# Mutations in a nanobody against an Hpt domain protein

The starting design was a nanobody modelled against the helices of an Hpt domain protein from Comamonadaceae.

Target: MSQTPQPIYLSIERAMEFIGDANGVLSLLKTLQQTLSDDLPRLQELLDKGEVYAANRILHQLKGFTPVFCVDSLVELVVQVEGMSKHAEASELRTAYAQLSPQLEALRQEVLDHLSRHSAA

Starting nanobody: EVQVVESGGGLVQPGGSLRLSCAASGFDLSDNGVFMAWYRQAPGNQHERVAIIIFDGFAFYRDSVKGRFTISRDNAKNTGYLQMNSLKSEDTAVYYCATGYIRYITRGIESYYWGQGTQVTVSS

Backbone model:
């Protein structure tokens, strides 16, 4: 029996418990997919340039929406890195973000995979 | 200590409007990762969620109230609102405000911070 691997970071169960409407979950996931696709490359670019305040704004947005869709371990790491971005030097923040970045990229792919399975193409 | 207090209920004729308020203290409704929701319960019925807001611009509604009800938050006043227009007799219920952290939603609705409720009666 062949099965697609279960997502590591994305939790549709959590989203359904909170939103209560499957179409609403899909609509919000489409927004999340667009946001991750736009913001993750920009976040990396801002950190590379030492733009800590602008990076904090993106991290702040991630802190707001990841609890709807993400397992606790990713949410906790986002909260931790966002908290650091309020007072950390650029190099310190880049080091902390290096642990978060692969998980956010994996989340982005899991969202894309889920949407492709539930798209009316 | 967290307190949630609803107000704004009352008696209104069909087609009328009411605005419910949900004032919070000890809890920041504008915090990221916080939801605010309105539930209602009529006698003999199960309670049901009417509306929920999780961020500015992300609100979800029960189908029976879509287009008539609007949920919102006012960060400056730490207060949430439910604007109810075009009220119908079937909207008669006790309305409850609920709030909490999204990351704890798997703990169940009993773990939310609840108000005591405000009666809305729509009667001709």
């Amino acid at each position: 029996m062949s099965q697609t691997p279960q997502p590591i970071y994305l939790s549709i169960e959590r989203a359904m418990e909170f939103i209560g409407d499957a179409n609403g979950v899909l609509s919000l996931l489409k927004t999340l997919q667009q946001t991750l696709s736009d913001d993750l490359p920009r976040l990396q670019e801002l950190l590379d340039k030492g733009e800590v305040y602008a990076a904090n704004r993106i991290l702040h947005q991630l802190k707001g929406f990841t609890p709807v869709f993400c397992v606790d371990s990713l949410v906790e790491l986002v909260v931790q890195v966002e908290g650091m971005s309020k007072h950390a030097e650029a190099s310190e923040l880049r080091t902390a973000y290096a642990q978060l970045s692969p998980q956010l990229e994996a989340l982005r792919q899991e969202v894309l995979d889920h949407l492709s399975r539930h798209s009316a193409a | 200590e967290v307190q949630v207090v609803e107000s704004g209920g009352g008696l209104v004729q069909p087609g009328g409007s009411l605005r419910l308020s949900c004032a919070a203290s000890g809890f920041d409704l504008s915090d990221n990762g916080v939801f605010m929701a309105w539930y209602r319960q009529a006698p003999g019925n199960q309670h049901e969620r009417v509306a929920i807001i999780i961020f500015d611009g992300f609100a979800f509604y029960r189908d029976s109230v879509k287009g008539r009800f609007t949920i919102s938050r006012d960060n400056a006043k730490n207060t949430g609102y439910l604007q109810m227009n075009s009220l119908k007799s079937e909207d008669t219920a006790v309305y409850y405000c609920a709030t909490g952290y999204i990351r704890y939603i798997t703990r169940g609705i009993e773990s939310y911070y609840w108000g005591q409720g405000t009666q809305v009666t729509v009667s001709s």

The nanobody's Phe35, Ile52, Ile54, Ile102 and Ile105 surrounded target Phe18, while framework Arg49 hydrogen-bonded to the backbone of target Phe18 and Ile19. In CDR2, Phe55, Phe58 and Phe60 covered a largely nonpolar surface including target Ile19, Leu28 and Phe65. In CDR1, Asn32 hydrogen-bonded to target His60.

All structures and binding effects were computed, not measured. Numbering is sequential along each chain, and each variant was compared with the parent sequence, the best design up to that point.

## p.Ile54Lys

The CDR2 mutation p.Ile54Lys was predicted to weaken binding. Ile54 had rested against target Phe18, and the variant could not be placed reliably. Burying a charge beside that ring was probably costly.

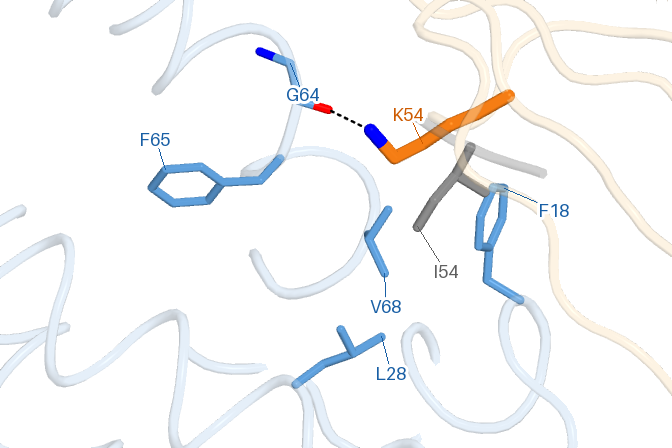
Position 54 in p.Ile54Lys, with the old side chain gray, the new one orange, and target Phe18, Leu28, Gly64, Phe65 and Val68 blue. The close-ups each come from a single predicted structure, whose polar contacts are dashed; some don't hold up in repeat predictions, and the text doesn't count them.

## p.Phe58Leu/p.Ile102Trp

With p.Phe58Leu/p.Ile102Trp, the modelled interface deteriorated sharply. Phe58 had covered target Leu28 and Thr31, and Ile102 had touched target Phe18 and Pro67. No dependable arrangement emerged. Leucine may have covered too little surface, or tryptophan may have crowded its site.

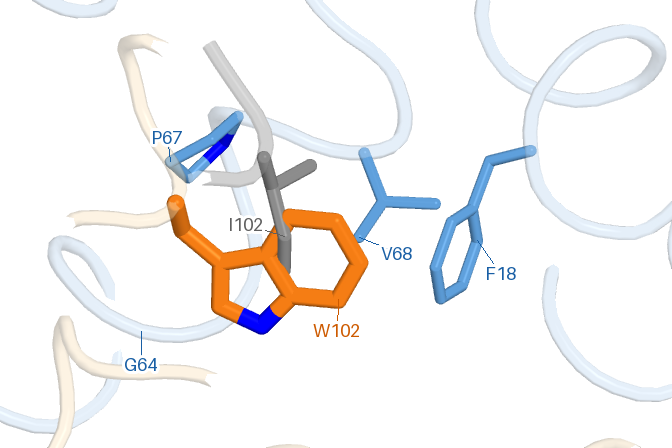
The p.Ile102Trp mutation beside target Phe18, Gly64, Pro67 and Val68.

## p.Ile102Lys

Predicted binding was improved by p.Ile102Lys in CDR3, which entered the parent sequence. Lysine kept the contacts with target Phe18 and Pro67 and added a hydrogen bond to the target's Gly64 backbone. Nanobody Asp31 also gained a salt bridge to target Lys63. Lysine's hydrocarbon stem apparently stood in for isoleucine while its tip found a polar partner.

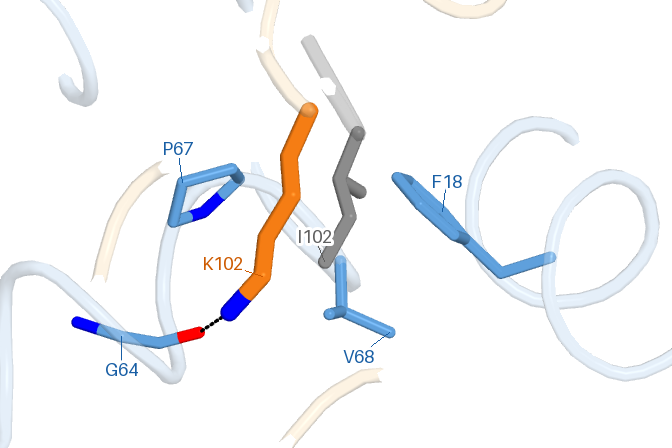
The p.Ile102Lys mutation with target Phe18, Gly64, Pro67 and Val68.

## p.Phe55Ala/p.Lys102Thr

The variant p.Phe55Ala/p.Lys102Thr underperformed in silico. Alanine lost the ring's contacts with target Gly64 and Phe65, and threonine only grazed target Gly64 and Pro67. The nanobody moved, breaking its Asp31 salt bridge. Either shortened side chain could have been responsible.

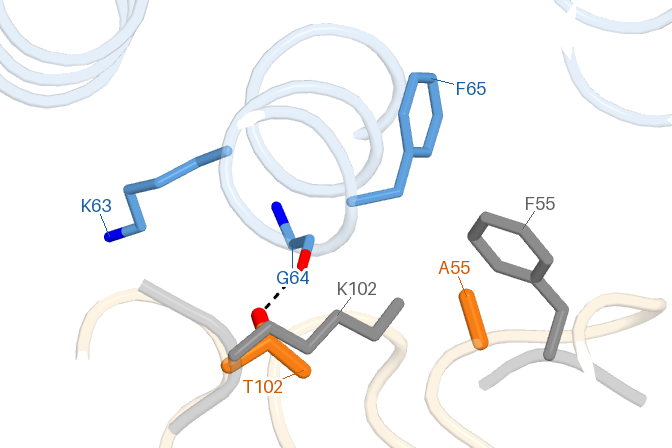
The p.Phe55Ala/p.Lys102Thr pair near target Lys63, Gly64 and Phe65, with the old binder overlaid on the new pose.

## p.Asn32Ser

The mutation p.Asn32Ser was predicted to stabilize the complex and was carried forward. In the parent sequence, Asn32 had touched target His60 and Gly64 but hydrogen-bonded only to the histidine's backbone. Serine bonded to both its backbone and its side chain, suggesting that a compact hydroxyl fitted better than an amide.

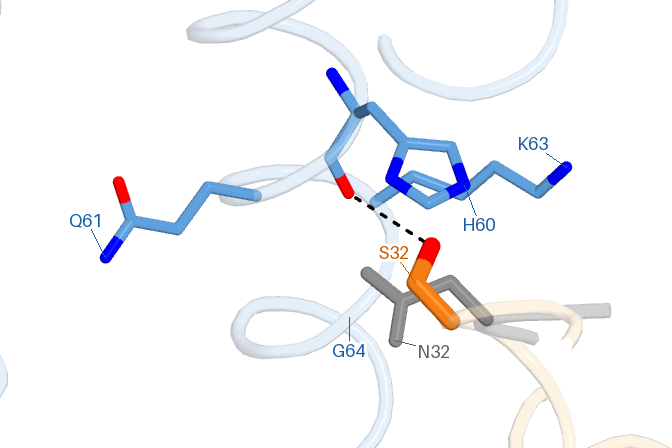
The p.Asn32Ser mutation beside target His60, Gln61, Lys63 and Gly64.

## p.Phe60Ser/p.Thr106Tyr

Predicted binding was reduced by p.Phe60Ser/p.Thr106Tyr. Phe60 had leaned on target Ile19, whereas serine met target Leu28 in a shifted complex. Thr106 had brushed target Arg14 and Glu17, but tyrosine found no lasting partner. Lost nonpolar surface at position 60 was a plausible cause, though not isolated.

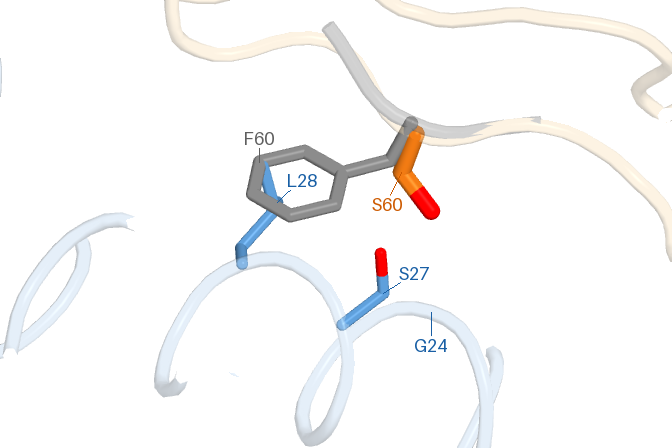
The p.Phe60Ser mutation near target Gly24, Ser27 and Leu28, with the old binder overlaid on the new pose.

## p.Phe35Asp

The mutation p.Phe35Asp was predicted to weaken binding greatly. Phe35 had lain against target Phe18, and the variant had no convincing placement. A carboxylate probably gained nothing in this cluster to repay its loss of water.

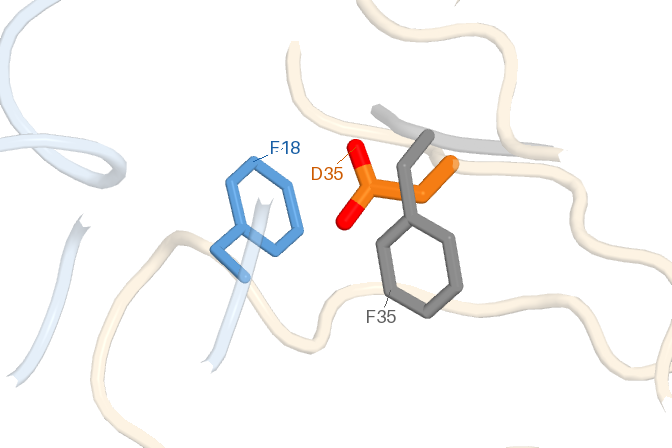
The p.Phe35Asp mutation beside target Phe18.

## p.Ser32Asn/p.Phe60Tyr

The modelled interface deteriorated markedly with p.Ser32Asn/p.Phe60Tyr. Tyr60 hydrogen-bonded to target Asp21 and touched target Gly24 and Leu28, but the nanobody shifted and residue 32 left target His60 for Lys63. The nanobody's Asp31 salt bridge disappeared, as did bonds from Arg49 to the backbone of target Glu17 and Phe18. New CDR2 contacts apparently could not compensate.

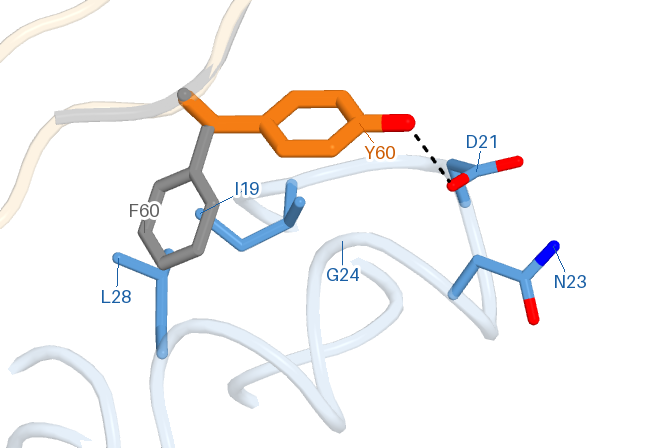
The p.Phe60Tyr mutation near target Ile19, Asp21, Gly24 and Leu28, with the old binder overlaid on the new pose.

## p.Phe58Glu

The variant p.Phe58Glu underperformed severely in silico. The ring had covered target Leu28, and with glutamate no trustworthy complex was obtained. A charged group was probably a poor partner for that hydrophobic patch.

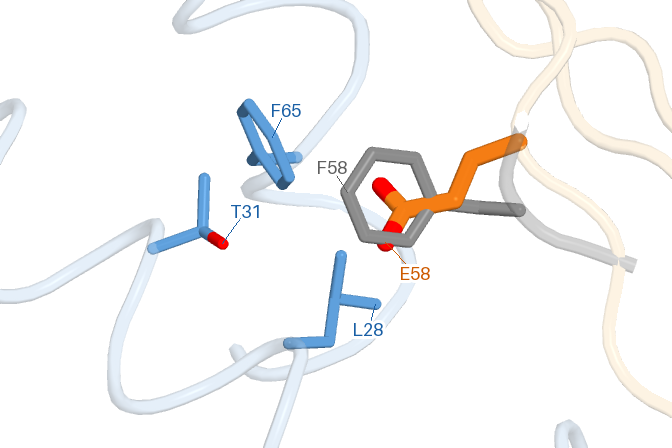
The p.Phe58Glu mutation with target Leu28, Thr31 and Phe65.

## p.Asp31Tyr/p.Ser32Tyr

The pair p.Asp31Tyr/p.Ser32Tyr was predicted to destabilize the complex substantially. Residue 31 lost its salt bridge to target Lys63, and residue 32 traded hydrogen bonds with target His60 for contact with Lys63 and Val79. The nanobody moved, and its Lys102 released the target's Gly64 backbone. Losing these polar anchors probably outweighed the new packing.

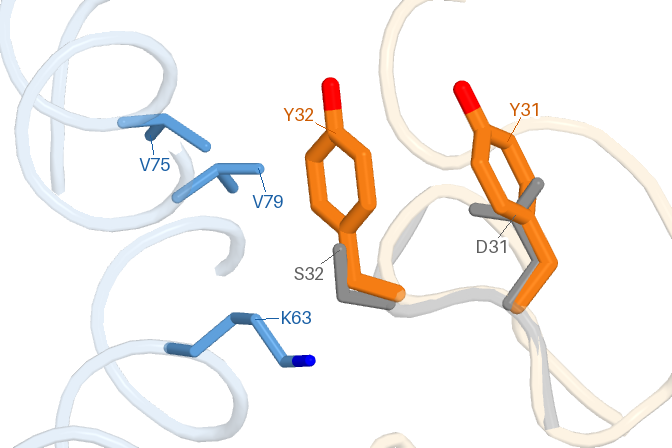
The p.Asp31Tyr/p.Ser32Tyr pair near target Lys63, Val75 and Val79, with the old binder overlaid on the new pose.

## p.Phe35Leu

Predicted binding was essentially unchanged by p.Phe35Leu, so the parent sequence kept phenylalanine. Leucine preserved the contact with target Phe18. Together with the aspartate result, this suggested that position 35 needed hydrophobicity more than aromaticity.

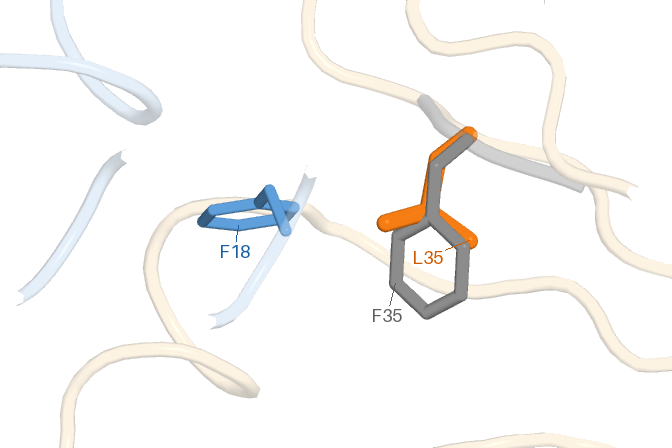
The p.Phe35Leu mutation beside target Phe18.

## p.Gly33Asp/p.Thr106Arg

The modelled interface improved with p.Gly33Asp/p.Thr106Arg, and both mutations were kept. The old residues had only skimmed the target. Asp33 now lay against target Lys63, and Arg106 formed a salt bridge with target Asp72, despite approaching the target's positive Arg14. Nanobody Phe58 also reached target Phe65, while hydrogen bonds rearranged elsewhere. Better charge matching may have helped at either position.

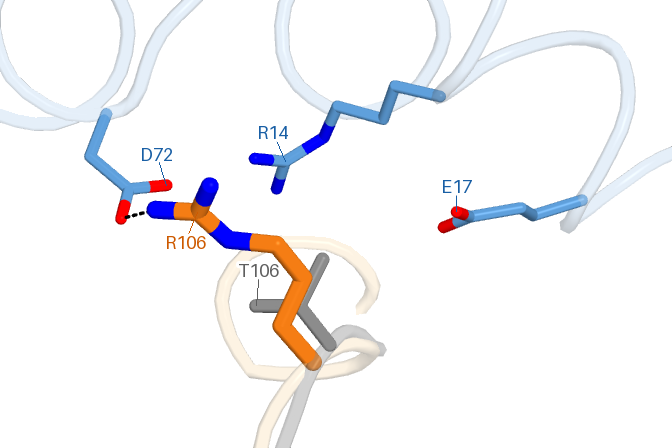
The p.Thr106Arg mutation among target Arg14, Glu17 and Asp72.

## p.Ser32Asn

On its own, p.Ser32Asn reduced predicted binding. Serine had hydrogen-bonded to the target backbone at His60 and Gly64, but asparagine kept only the His60 bond, and nanobody Phe58 lost target Phe65. The shorter side chain again seemed better placed than the amide.

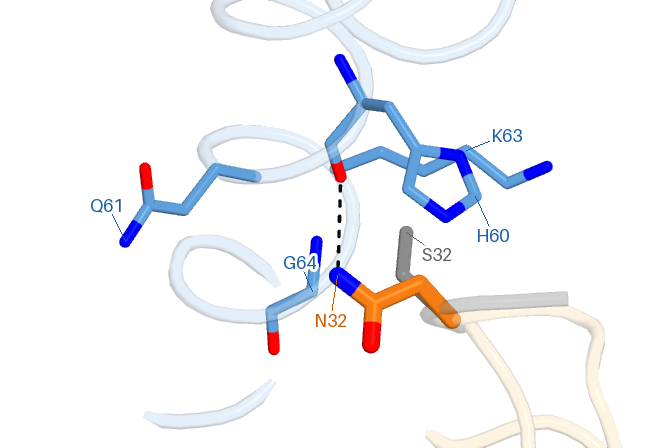
The p.Ser32Asn mutation beside target His60, Gln61, Lys63 and Gly64.

## p.Asp31Glu

The variant p.Asp31Glu underperformed in silico. The salt bridge to target Lys63 survived, but nanobody Ser32 lost its bond to target Gly64, which Lys102 took over, and Phe58 parted from target Phe65. The extra methylene may have nudged the loop out of position.

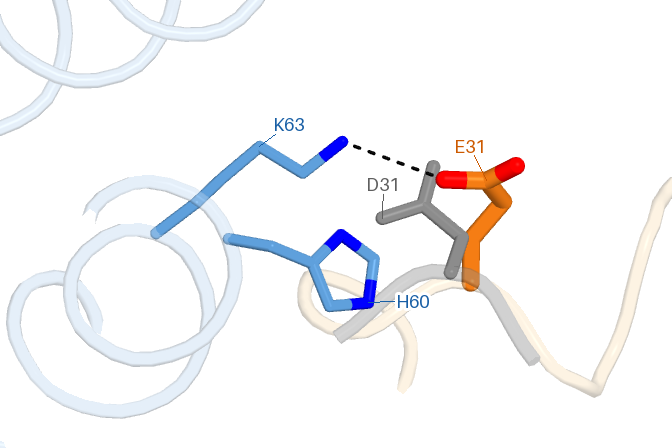
The p.Asp31Glu mutation with target His60 and Lys63.

## p.Asp56Arg/p.Tyr112Leu

The pair p.Asp56Arg/p.Tyr112Leu was predicted to weaken binding. Neither position touched the target consistently, before or after. Contacts elsewhere were both gained and lost, and did not clearly explain the result.

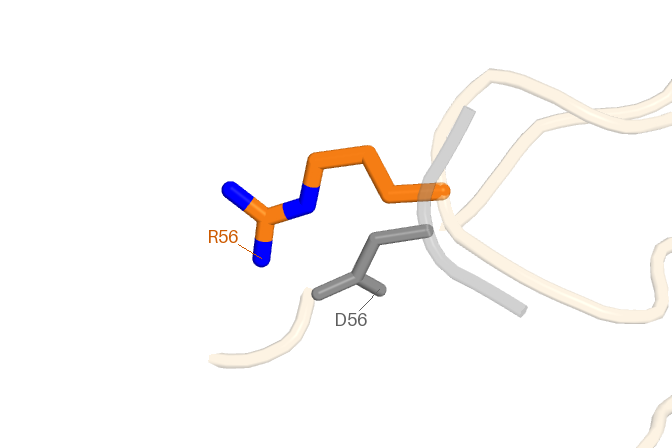
The p.Asp56Arg mutation, with no target residue near enough to draw.

## p.Ser32Trp/p.Lys102Leu

The variant p.Ser32Trp/p.Lys102Leu outperformed the parent sequence in silico and replaced it. Tryptophan gave up serine's hydrogen bonds and spread across target His60, Gln61 and Phe65. Leucine retained lysine's contacts with target Phe18, Gly64 and Pro67. The salt bridge to target Lys63 passed from nanobody Asp31 to Asp33, and Asp31 bonded to target His60. Nanobody Phe35 and Ile54 lost touch with target Phe18, a cost that the reorganized interface apparently outweighed.

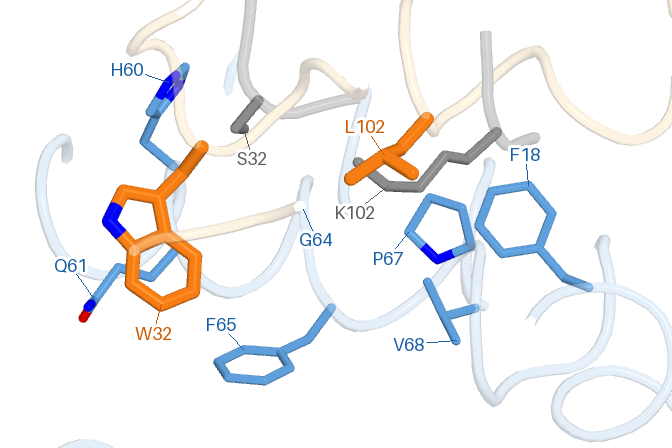
The p.Ser32Trp/p.Lys102Leu pair with target Phe18, His60, Gln61, Gly64, Phe65 and Pro67.

## p.Leu102Lys

Predicted binding was greatly reduced by p.Leu102Lys. Lysine still touched target Phe18 and Pro67 and bonded to the Gly64 backbone, but nanobody Trp32 lost target Phe65 and Asp33 lost its salt bridge. Since lysine had earlier beaten isoleucine, the preference here probably depended on context, with leucine suiting the arrangement around Trp32.

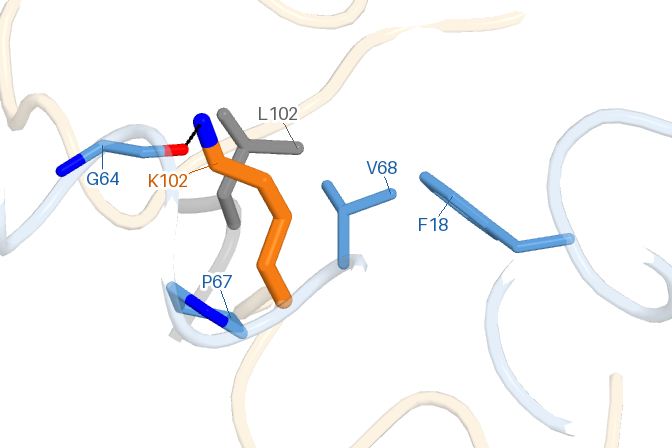
The p.Leu102Lys mutation beside target Phe18, Gly64, Pro67 and Val68.

## p.Leu102Lys/p.Ile105Tyr

With p.Leu102Lys/p.Ile105Tyr, the modelled interface deteriorated. Tyrosine kept isoleucine's contact with target Phe18, and lysine again bonded to target Gly64 while nanobody Trp32 lost target Phe65. The decline was smaller than with lysine alone, so tyrosine may have compensated in part.

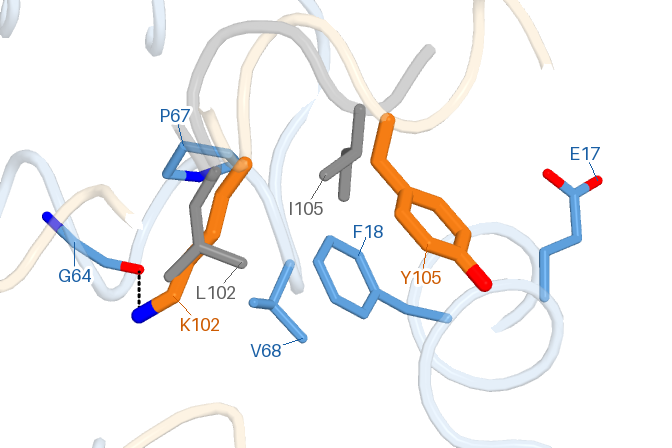
The p.Leu102Lys/p.Ile105Tyr pair near target Glu17, Phe18, Gly64, Pro67 and Val68.

## The resulting design and what the target favors

The best design carried p.Asn32Trp/p.Gly33Asp/p.Ile102Leu/p.Thr106Arg. It far outperformed the starting design in silico, with a confidently predicted interface.

Final nanobody: EVQVVESGGGLVQPGGSLRLSCAASGFDLSDWDVFMAWYRQAPGNQHERVAIIIFDGFAFYRDSVKGRFTISRDNAKNTGYLQMNSLKSEDTAVYYCATGYLRYIRRGIESYYWGQGTQVTVSS

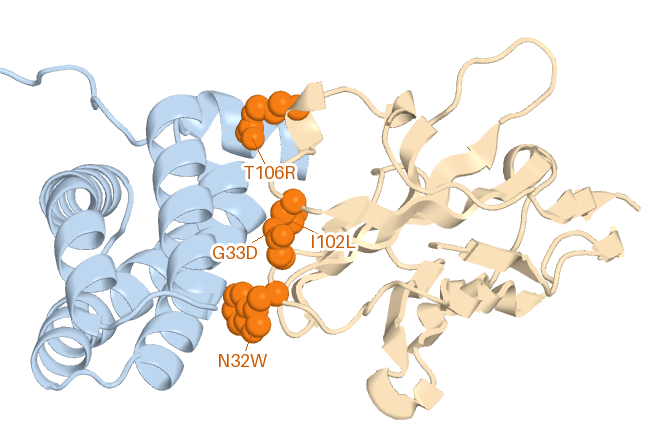
The whole final complex, with the target pale blue, the nanobody pale orange and the side chains that differ from the start as orange spheres.

The predictions favored a hydrophobic centre. Nanobody Ile52, Leu102 and Ile105 gathered around target Phe18, while Phe55, Phe58 and Phe60 covered the surface around target Leu28. Trp32 extended the packing across target His60, Gln61 and Phe65, but was favored only alongside Leu102. With Lys102, serine at position 32 did better than asparagine.

Around this centre, the models favored polar anchors: aspartates at nanobody positions 31 and 33 facing target His60 and Lys63, and arginines at 49 and 106 bonding to the target backbone.

The predictions argued against lysine at nanobody position 54, acidic residues at 35 or 58, a longer acid at 31, and lysine at 102 once Trp32 was present. Small side chains at 55 or 60 also looked unfavorable, although they were tested only together with other mutations.